# Mutating a nanobody against a DUF6922 domain-containing protein

The target was a DUF6922 domain-containing protein from Clostridia.

Target sequence: MKLPEDFKILFKNYNFEMLDTEKHKELIIKTVLANGNWEHIEKLFTFYSSNEIKDVFLKDFYGARELPIPTIYLWGSIFLDEKEYWEYRNMRSKMNLVEKWKQTRKIHK

Starting nanobody, numbered sequentially along the chain: QLQLVESGGGLVQAGGSMRLSCAASRNYPLVIYGWHRQAPGKQRELVAKILIDVTNYADSVKGRFTISRDNTKNTVYLQMNSLKVEDTAVYYCAASILYDPELYWGQGTQVTVSS

Co-folded model of the target and the binder:
Amino acid sequence: MKLPEDFKILFKNYNFEMLDTEKHKELIIKTVLANGNWEHIEKLFTFYSSNEIKDVFLKDFYGARELPIPTIYLWGSIFLDEKEYWEYRNMRSKMNLVEKWKQTRKIHK
Amino acid sequence: QLQLVESGGGLVQAGGSMRLSCAASRNYPLVIYGWHRQAPGKQRELVAKILIDVTNYADSVKGRFTISRDNTKNTVYLQMNSLKVEDTAVYYCAASILYDPELYWGQGTQVTVSS
Repeated sequence: MKLPEDFKILFKNYNFEMLDTEKHKELIIKTVLANGNWEHIEKLFTFYSSNEIKDVFLKDFYGARELPIPTIYLWGSIFLDEKEYWEYRNMRSKMNLVEKWKQTRKIHK
Repeated sequence: QLQLVESGGGLVQAGGSMRLSCAASRNYPLVIYGWHRQAPGKQRELVAKILIDVTNYADSVKGRFTISRDNTKNTVYLQMNSLKVEDTAVYYCAASILYDPELYWGQGTQVTVSS
């Protein structure tokens, strides 16, 4: 099945007319969760079941982690259990402190 | 500004059922609605949340409580079955609007489960 034309703006680096909701499911779901507006996301849930969308999110979260941090903060709050979600948030906070500390030590006086 | 009003609380016998309602003052397209509860002397804890038709439950209520949403009425429900004395708490409706850092709370409704 083809995506509606209003999705074209999200896929400007692809041949939009060749995108197929079955063949490119992971690409479409990840791109829309990362970059879609409210209408795009509502329509996404008409193309895929909530379990399909959740499974793609979890595959990314436990795999390559390509989704942007704001996307993980938002969708993780519903797709992850409460303990895992807050463990992720805490780990992110620690990583930011370590990176800031490393940056400070790199500054030559 | 989003306003949330809970209703449906009260006294119920252990093993019984009760349905809570949360009416939202506005319809936002993407909102995570949740129910939280606070028992005397305890911290407020998540009970259930819903986005569209995706649900998530605290382990302590799985299989007994069901969160649902009626988009035509801007209302979120918590169906509570097989109630236990431990479920006694003030129940709060909460909402998190996508791209809005604010978390919105209702005033709460008391649920009391008697043995």

All structures and binding outcomes here are predictions from modeled interfaces, not measurements.

## Proline 29 to serine

Mutating proline 29 to serine in CDR1 was predicted to strengthen binding greatly. Proline had only rested against target Trp38, whereas serine hydrogen-bonded to both Trp38 and Glu42 on that helix. These bonds probably helped, as may new packing by nanobody Leu30, Ile32 and Leu46. This candidate became the parent sequence, the basis for further mutation.

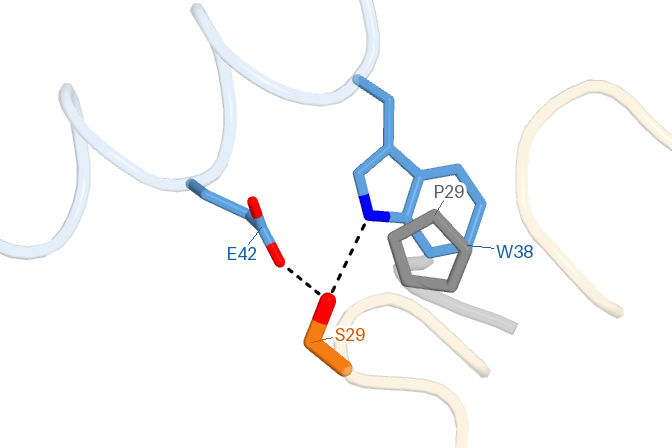
Proline 29 (gray) to serine (orange), with target Trp38 and Glu42 in blue. Each close-up shows one of several predicted models, with close polar atoms joined by dashes; the text goes by what most predictions agree on, which may be fewer bonds.

## Tyrosine 28 to histidine

Next door in CDR1, tyrosine 28 to histidine weakened predicted binding. Tyrosine had packed against target Trp38, but the smaller, more polar ring only grazed it. Nanobody Ser29 also lost its hydrogen bond to that tryptophan, suggesting that Tyr28 helped position the loop. Tyrosine stayed.

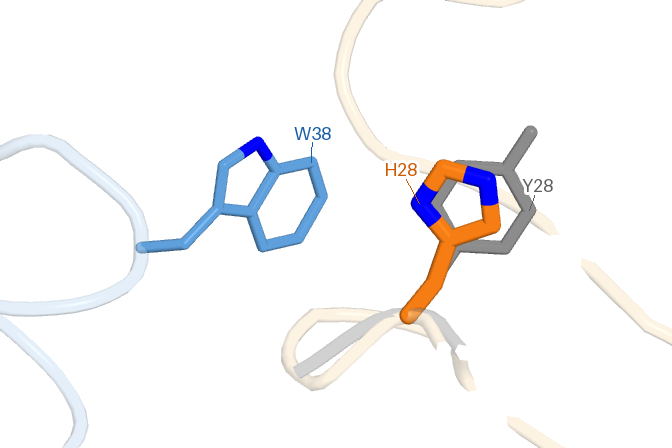
Tyrosine 28 to histidine beside target Trp38, with the old binder laid onto the new pose.

## Valine 54 to histidine

In CDR2, valine 54 to histidine was predicted to weaken binding sharply and was dropped. Valine had sat against target Ser50, Ile78 and Phe79; with histidine, the nanobody could not be placed reliably. A bulky, polar ring may have suited this largely hydrophobic patch poorly.

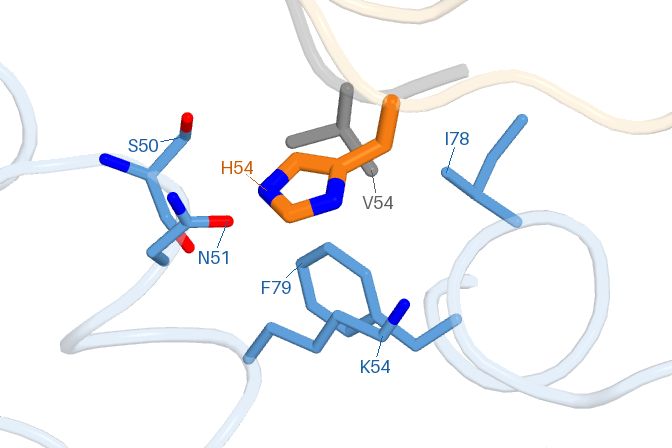
Valine 54 to histidine, with target Ser50, Asn51, Lys54, Ile78 and Phe79.

## Leucine 98 to tyrosine

Predicted binding became much weaker on changing leucine 98 to tyrosine in CDR3. Leucine had reached target Trp38, Ile41, Leu74 and Trp75, bridging two helices, while tyrosine kept only Trp38 and Leu74. Nanobody Ile97 and Tyr99 lost contacts too, so the rigid ring probably fitted less well. Leucine was retained.

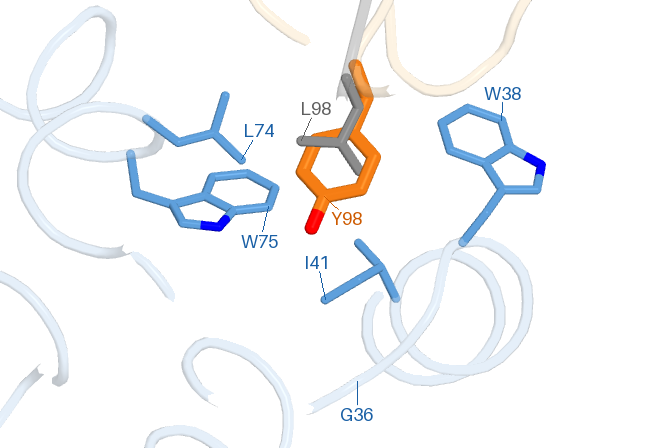
Leucine 98 to tyrosine, with target Gly36, Trp38, Ile41, Leu74 and Trp75.

## Serine 29 to glycine

Serine 29 to glycine in CDR1 was predicted to weaken binding substantially. Glycine hydrogen-bonded to target Trp38 through its own backbone, but serine's bond to target Glu42 disappeared and the pose shifted. This suggested that serine's hydroxyl mattered beyond the mere removal of proline. The parent sequence kept Ser29.

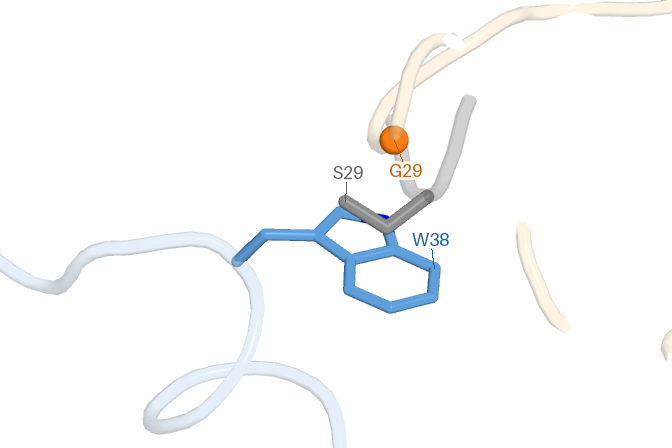
Serine 29 to glycine beside target Trp38, with the old binder laid onto the new pose.

## Valine 54 to isoleucine

Changing valine 54 to isoleucine in CDR2 strengthened predicted binding. Isoleucine touched the same target residues, Ser50, Ile78 and Phe79, while nanobody Tyr99 lost contact with target Trp38. The contacts alone did not explain the gain, though the extra carbon may have filled the patch more snugly. Ile54 joined the parent sequence.

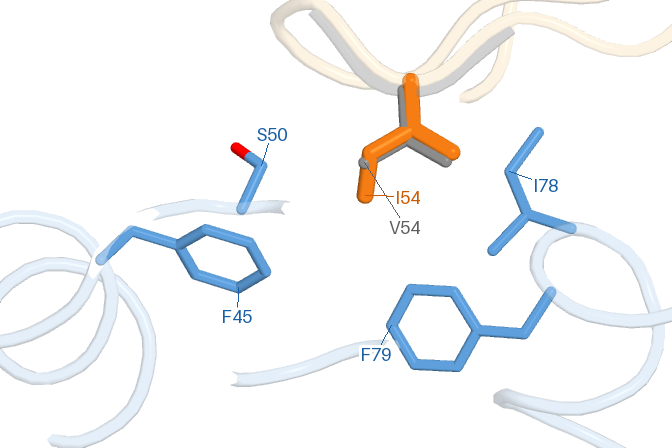
Valine 54 to isoleucine, with target Phe45, Ser50, Ile78 and Phe79.

## Tyrosine 99 to alanine

The CDR3 mutation tyrosine 99 to alanine was predicted to weaken binding greatly. Tyrosine had hydrogen-bonded to the backbone of target Gly36 and lain against Asn37 and Leu74. Alanine touched only target Trp38, its methyl group presumably too short to cover that surface. The candidate was set aside.

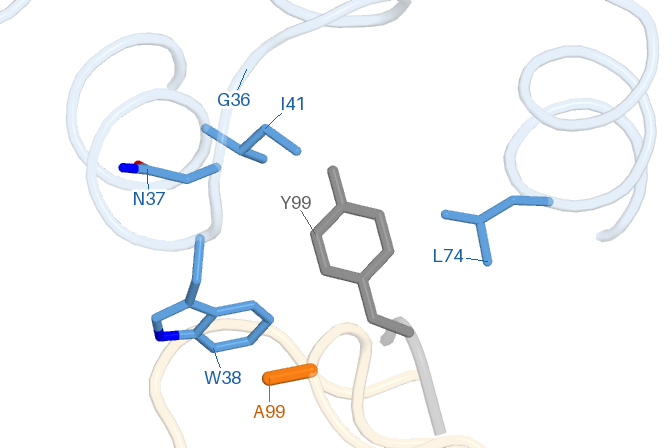
Tyrosine 99 to alanine, with target Gly36, Asn37, Trp38, Ile41 and Leu74.

## Isoleucine 54 to phenylalanine

With isoleucine 54 to phenylalanine in CDR2, modeled binding weakened severely. Isoleucine's fit against target Ser50, Ile78 and Phe79 gave way to an uncertain binding arrangement. Since polar histidine and nonpolar phenylalanine both fared badly, ring size or shape seemed a likelier obstacle than polarity. Ile54 remained.

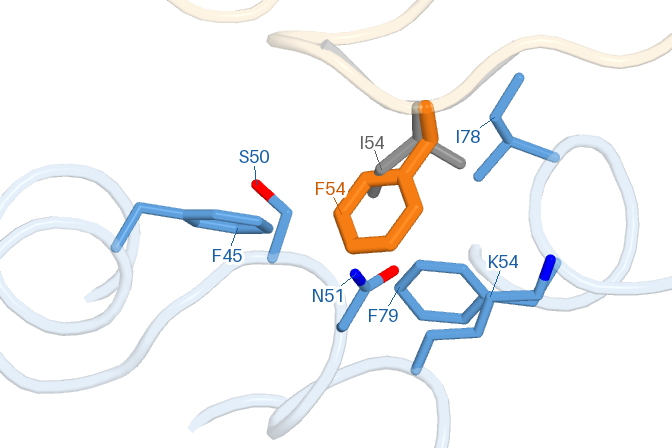
Isoleucine 54 to phenylalanine, laid onto the earlier pose, with target residues including Ser50, Ile78 and Phe79.

## Leucine 30 to glycine

Back in CDR1, leucine 30 to glycine was predicted to weaken binding markedly and was not kept. Leucine had covered target Trp38, Ile41 and Glu42, whereas glycine scarcely reached Trp38. Nanobody Tyr28 lost its packing and Ser29 its hydrogen bonds, implying that leucine anchored this part of the loop.

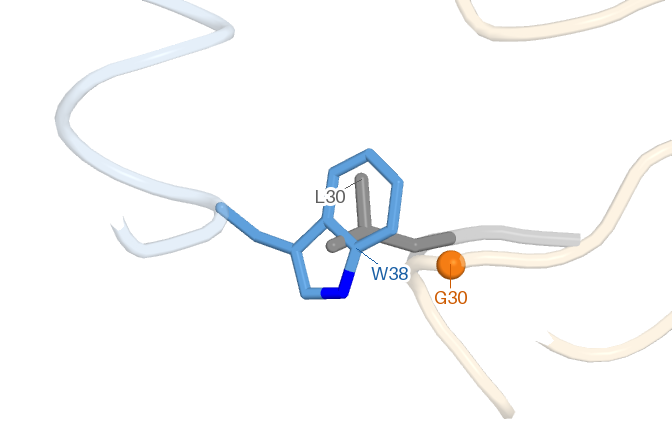
Leucine 30 to glycine beside target Trp38, with the old binder laid onto the new pose.

## Leucine 98 to threonine

Mutating leucine 98 to threonine in CDR3 left predicted binding far weaker. Threonine retained target Trp38 but gave up Ile41, Leu74 and Trp75. Shorter and more polar, it probably could not span the hydrophobic surface between the helices. The parent sequence was unchanged.

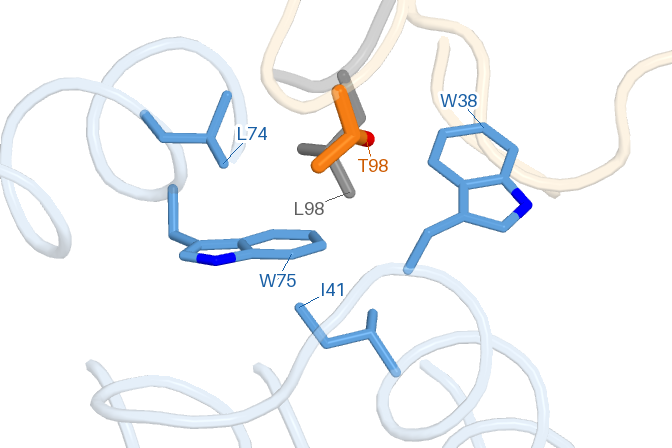
Leucine 98 to threonine, with target Trp38, Ile41, Leu74 and Trp75.

## Leucine 30 to phenylalanine

Leucine 30 to phenylalanine in CDR1 was predicted to weaken binding greatly. The ring kept target Ile41 and Glu42 but traded Trp38 for Phe45. Nanobody Tyr28, Ser29 and Ile97 also lost interactions with Trp38, although Tyr99 gained one. The disruption around that tryptophan apparently outweighed the new packing, and leucine stayed.

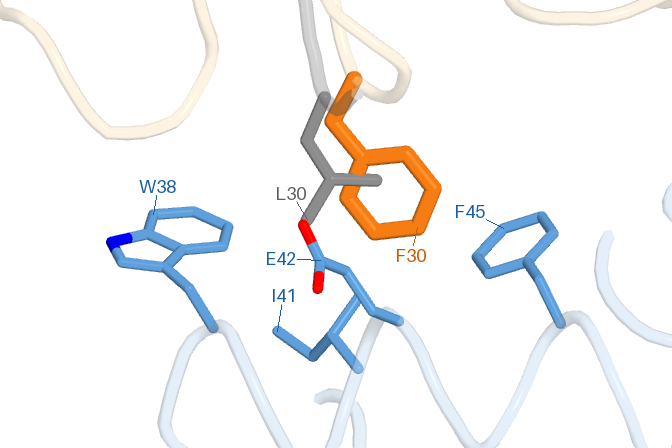
Leucine 30 to phenylalanine, with target Trp38, Ile41, Glu42 and Phe45.

## Leucine 98 to aspartate

In CDR3, leucine 98 to aspartate sharply weakened predicted binding. Leucine's packing across the target helices vanished, and aspartate found no consistent partner. Burying a carboxylate among nonpolar side chains is costly, which probably compounded its shorter reach. This candidate was discarded.

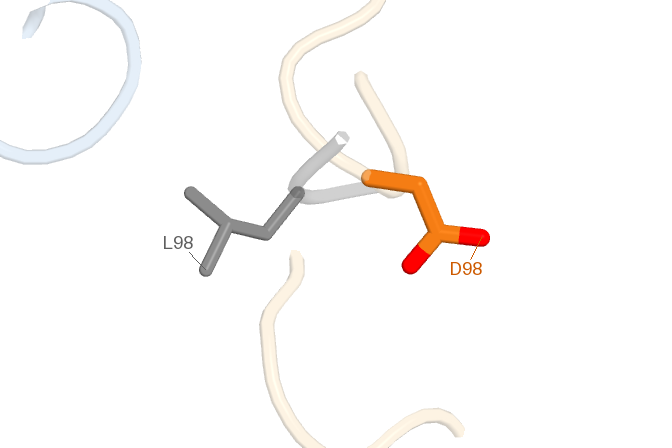
Leucine 98 to aspartate, with the old binder laid onto the new pose and no target residue near enough to draw.

## Aspartate 53 to glycine

Changing aspartate 53 to glycine in CDR2 was predicted to weaken binding severely. Aspartate had hydrogen-bonded to target Ser50, and the glycine candidate had no dependable placement. Loss of that bond or a looser loop could have been responsible. Asp53 was retained.

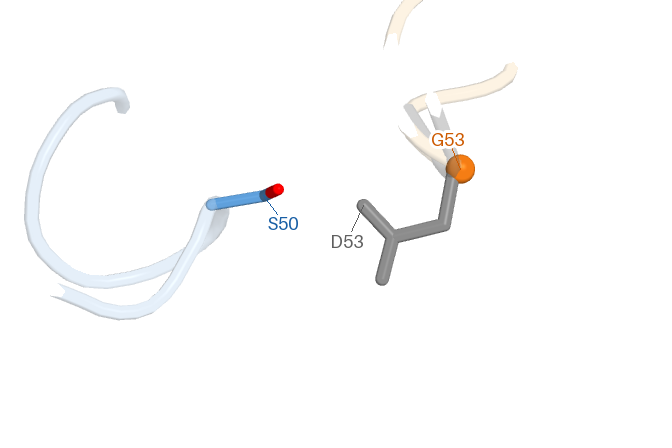
Aspartate 53 to glycine, laid onto the earlier pose, with target Ser50.

## Tyrosine 99 to phenylalanine

Tyrosine 99 to phenylalanine in CDR3 left predicted binding essentially unchanged. Without its hydroxyl, the ring lost the bond to target Gly36 and the contact with Asn37, but kept Leu74 and added Trp38 and Ile41. Set beside the alanine result, this suggested that the ring mattered more than the hydroxyl. The parent sequence kept tyrosine.

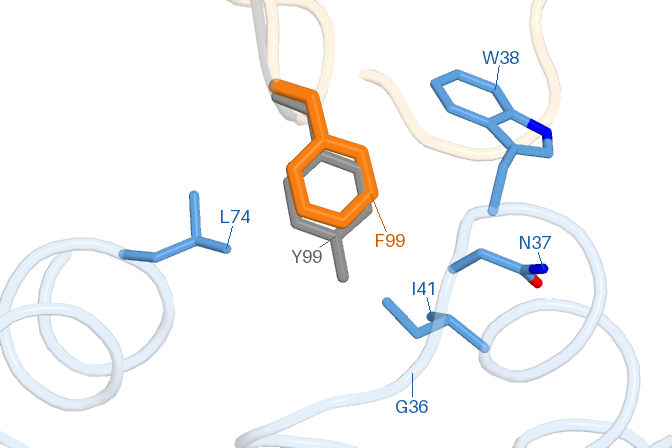
Tyrosine 99 to phenylalanine, with target Gly36, Asn37, Trp38, Ile41 and Leu74.

## Leucine 30 to asparagine

The CDR1 mutation leucine 30 to asparagine was predicted to weaken binding. Asparagine still met target Trp38 but lost Ile41 and Glu42. Its roughly leucine-like shape may explain why it cost less than glycine or phenylalanine, despite its polarity. Leu30 remained.

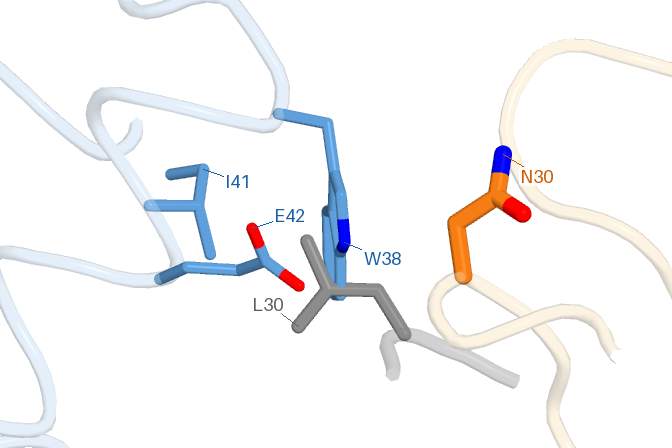
Leucine 30 to asparagine, with target Trp38, Ile41 and Glu42.

## Leucine 51 to phenylalanine

Mutating leucine 51 to phenylalanine in CDR2 was predicted to strengthen binding. The ring preserved leucine's contacts with target Trp75 and Ile78 and extended to Phe45, while nanobody Tyr99 gained target Trp38 and Ile41. This broader hydrophobic packing seemingly outweighed the loss of nanobody Lys49's contact with target Ile78 and nanobody Asn56's hydrogen bond to the target Leu80 backbone. The mutation was kept.

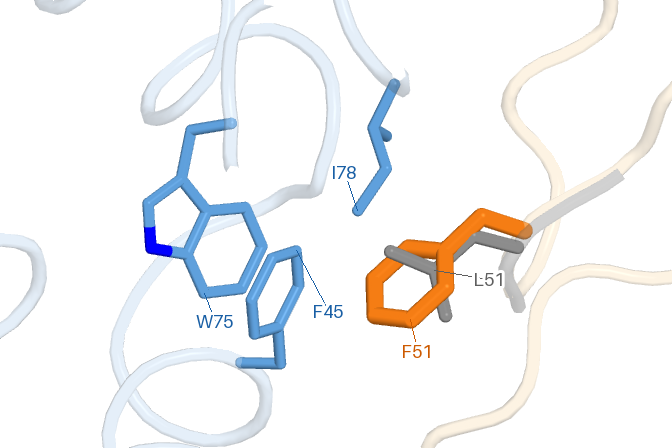
Leucine 51 to phenylalanine, with target Phe45, Trp75 and Ile78.

## The final sequence

The best candidate combined proline 29 to serine, valine 54 to isoleucine and leucine 51 to phenylalanine, and was predicted to bind far more strongly than the starting nanobody.

Final sequence: QLQLVESGGGLVQAGGSMRLSCAASRNYSLVIYGWHRQAPGKQRELVAKIFIDITNYADSVKGRFTISRDNTKNTVYLQMNSLKVEDTAVYYCAASILYDPELYWGQGTQVTVSS

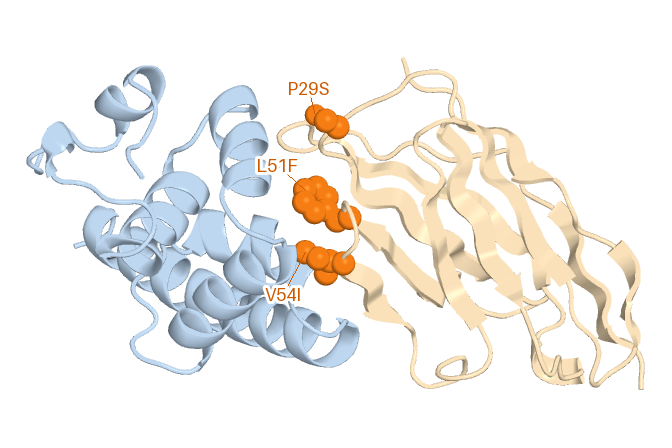
The final complex, with the target pale blue, the nanobody pale orange and the side chains that differ from the start as orange spheres.

## What this target wants from a binder

The predictions favored closely fitted hydrophobic side chains over the target helices bearing Trp38, Ile41 and Phe45 and Leu74, Trp75, Ile78 and Phe79. On the nanobody, that meant leucine at 30 and 98, isoleucine at 54, phenylalanine at 51, tyrosine at 28, and tyrosine or phenylalanine at 99. They favored polar side chains where a partner lay within reach: serine at 29 for target Trp38 and Glu42, and aspartate at 53 for target Ser50. Nanobody Lys49 kept a salt bridge to target Glu82, though its importance went untested.

The predictions disfavored rings at nanobody positions 30, 54 and 98, polar replacements for Leu30 or Leu98, glycine at 29, 30 or 53, and alanine at 99. Extra bulk helped only where the side chain kept the target contacts it already had.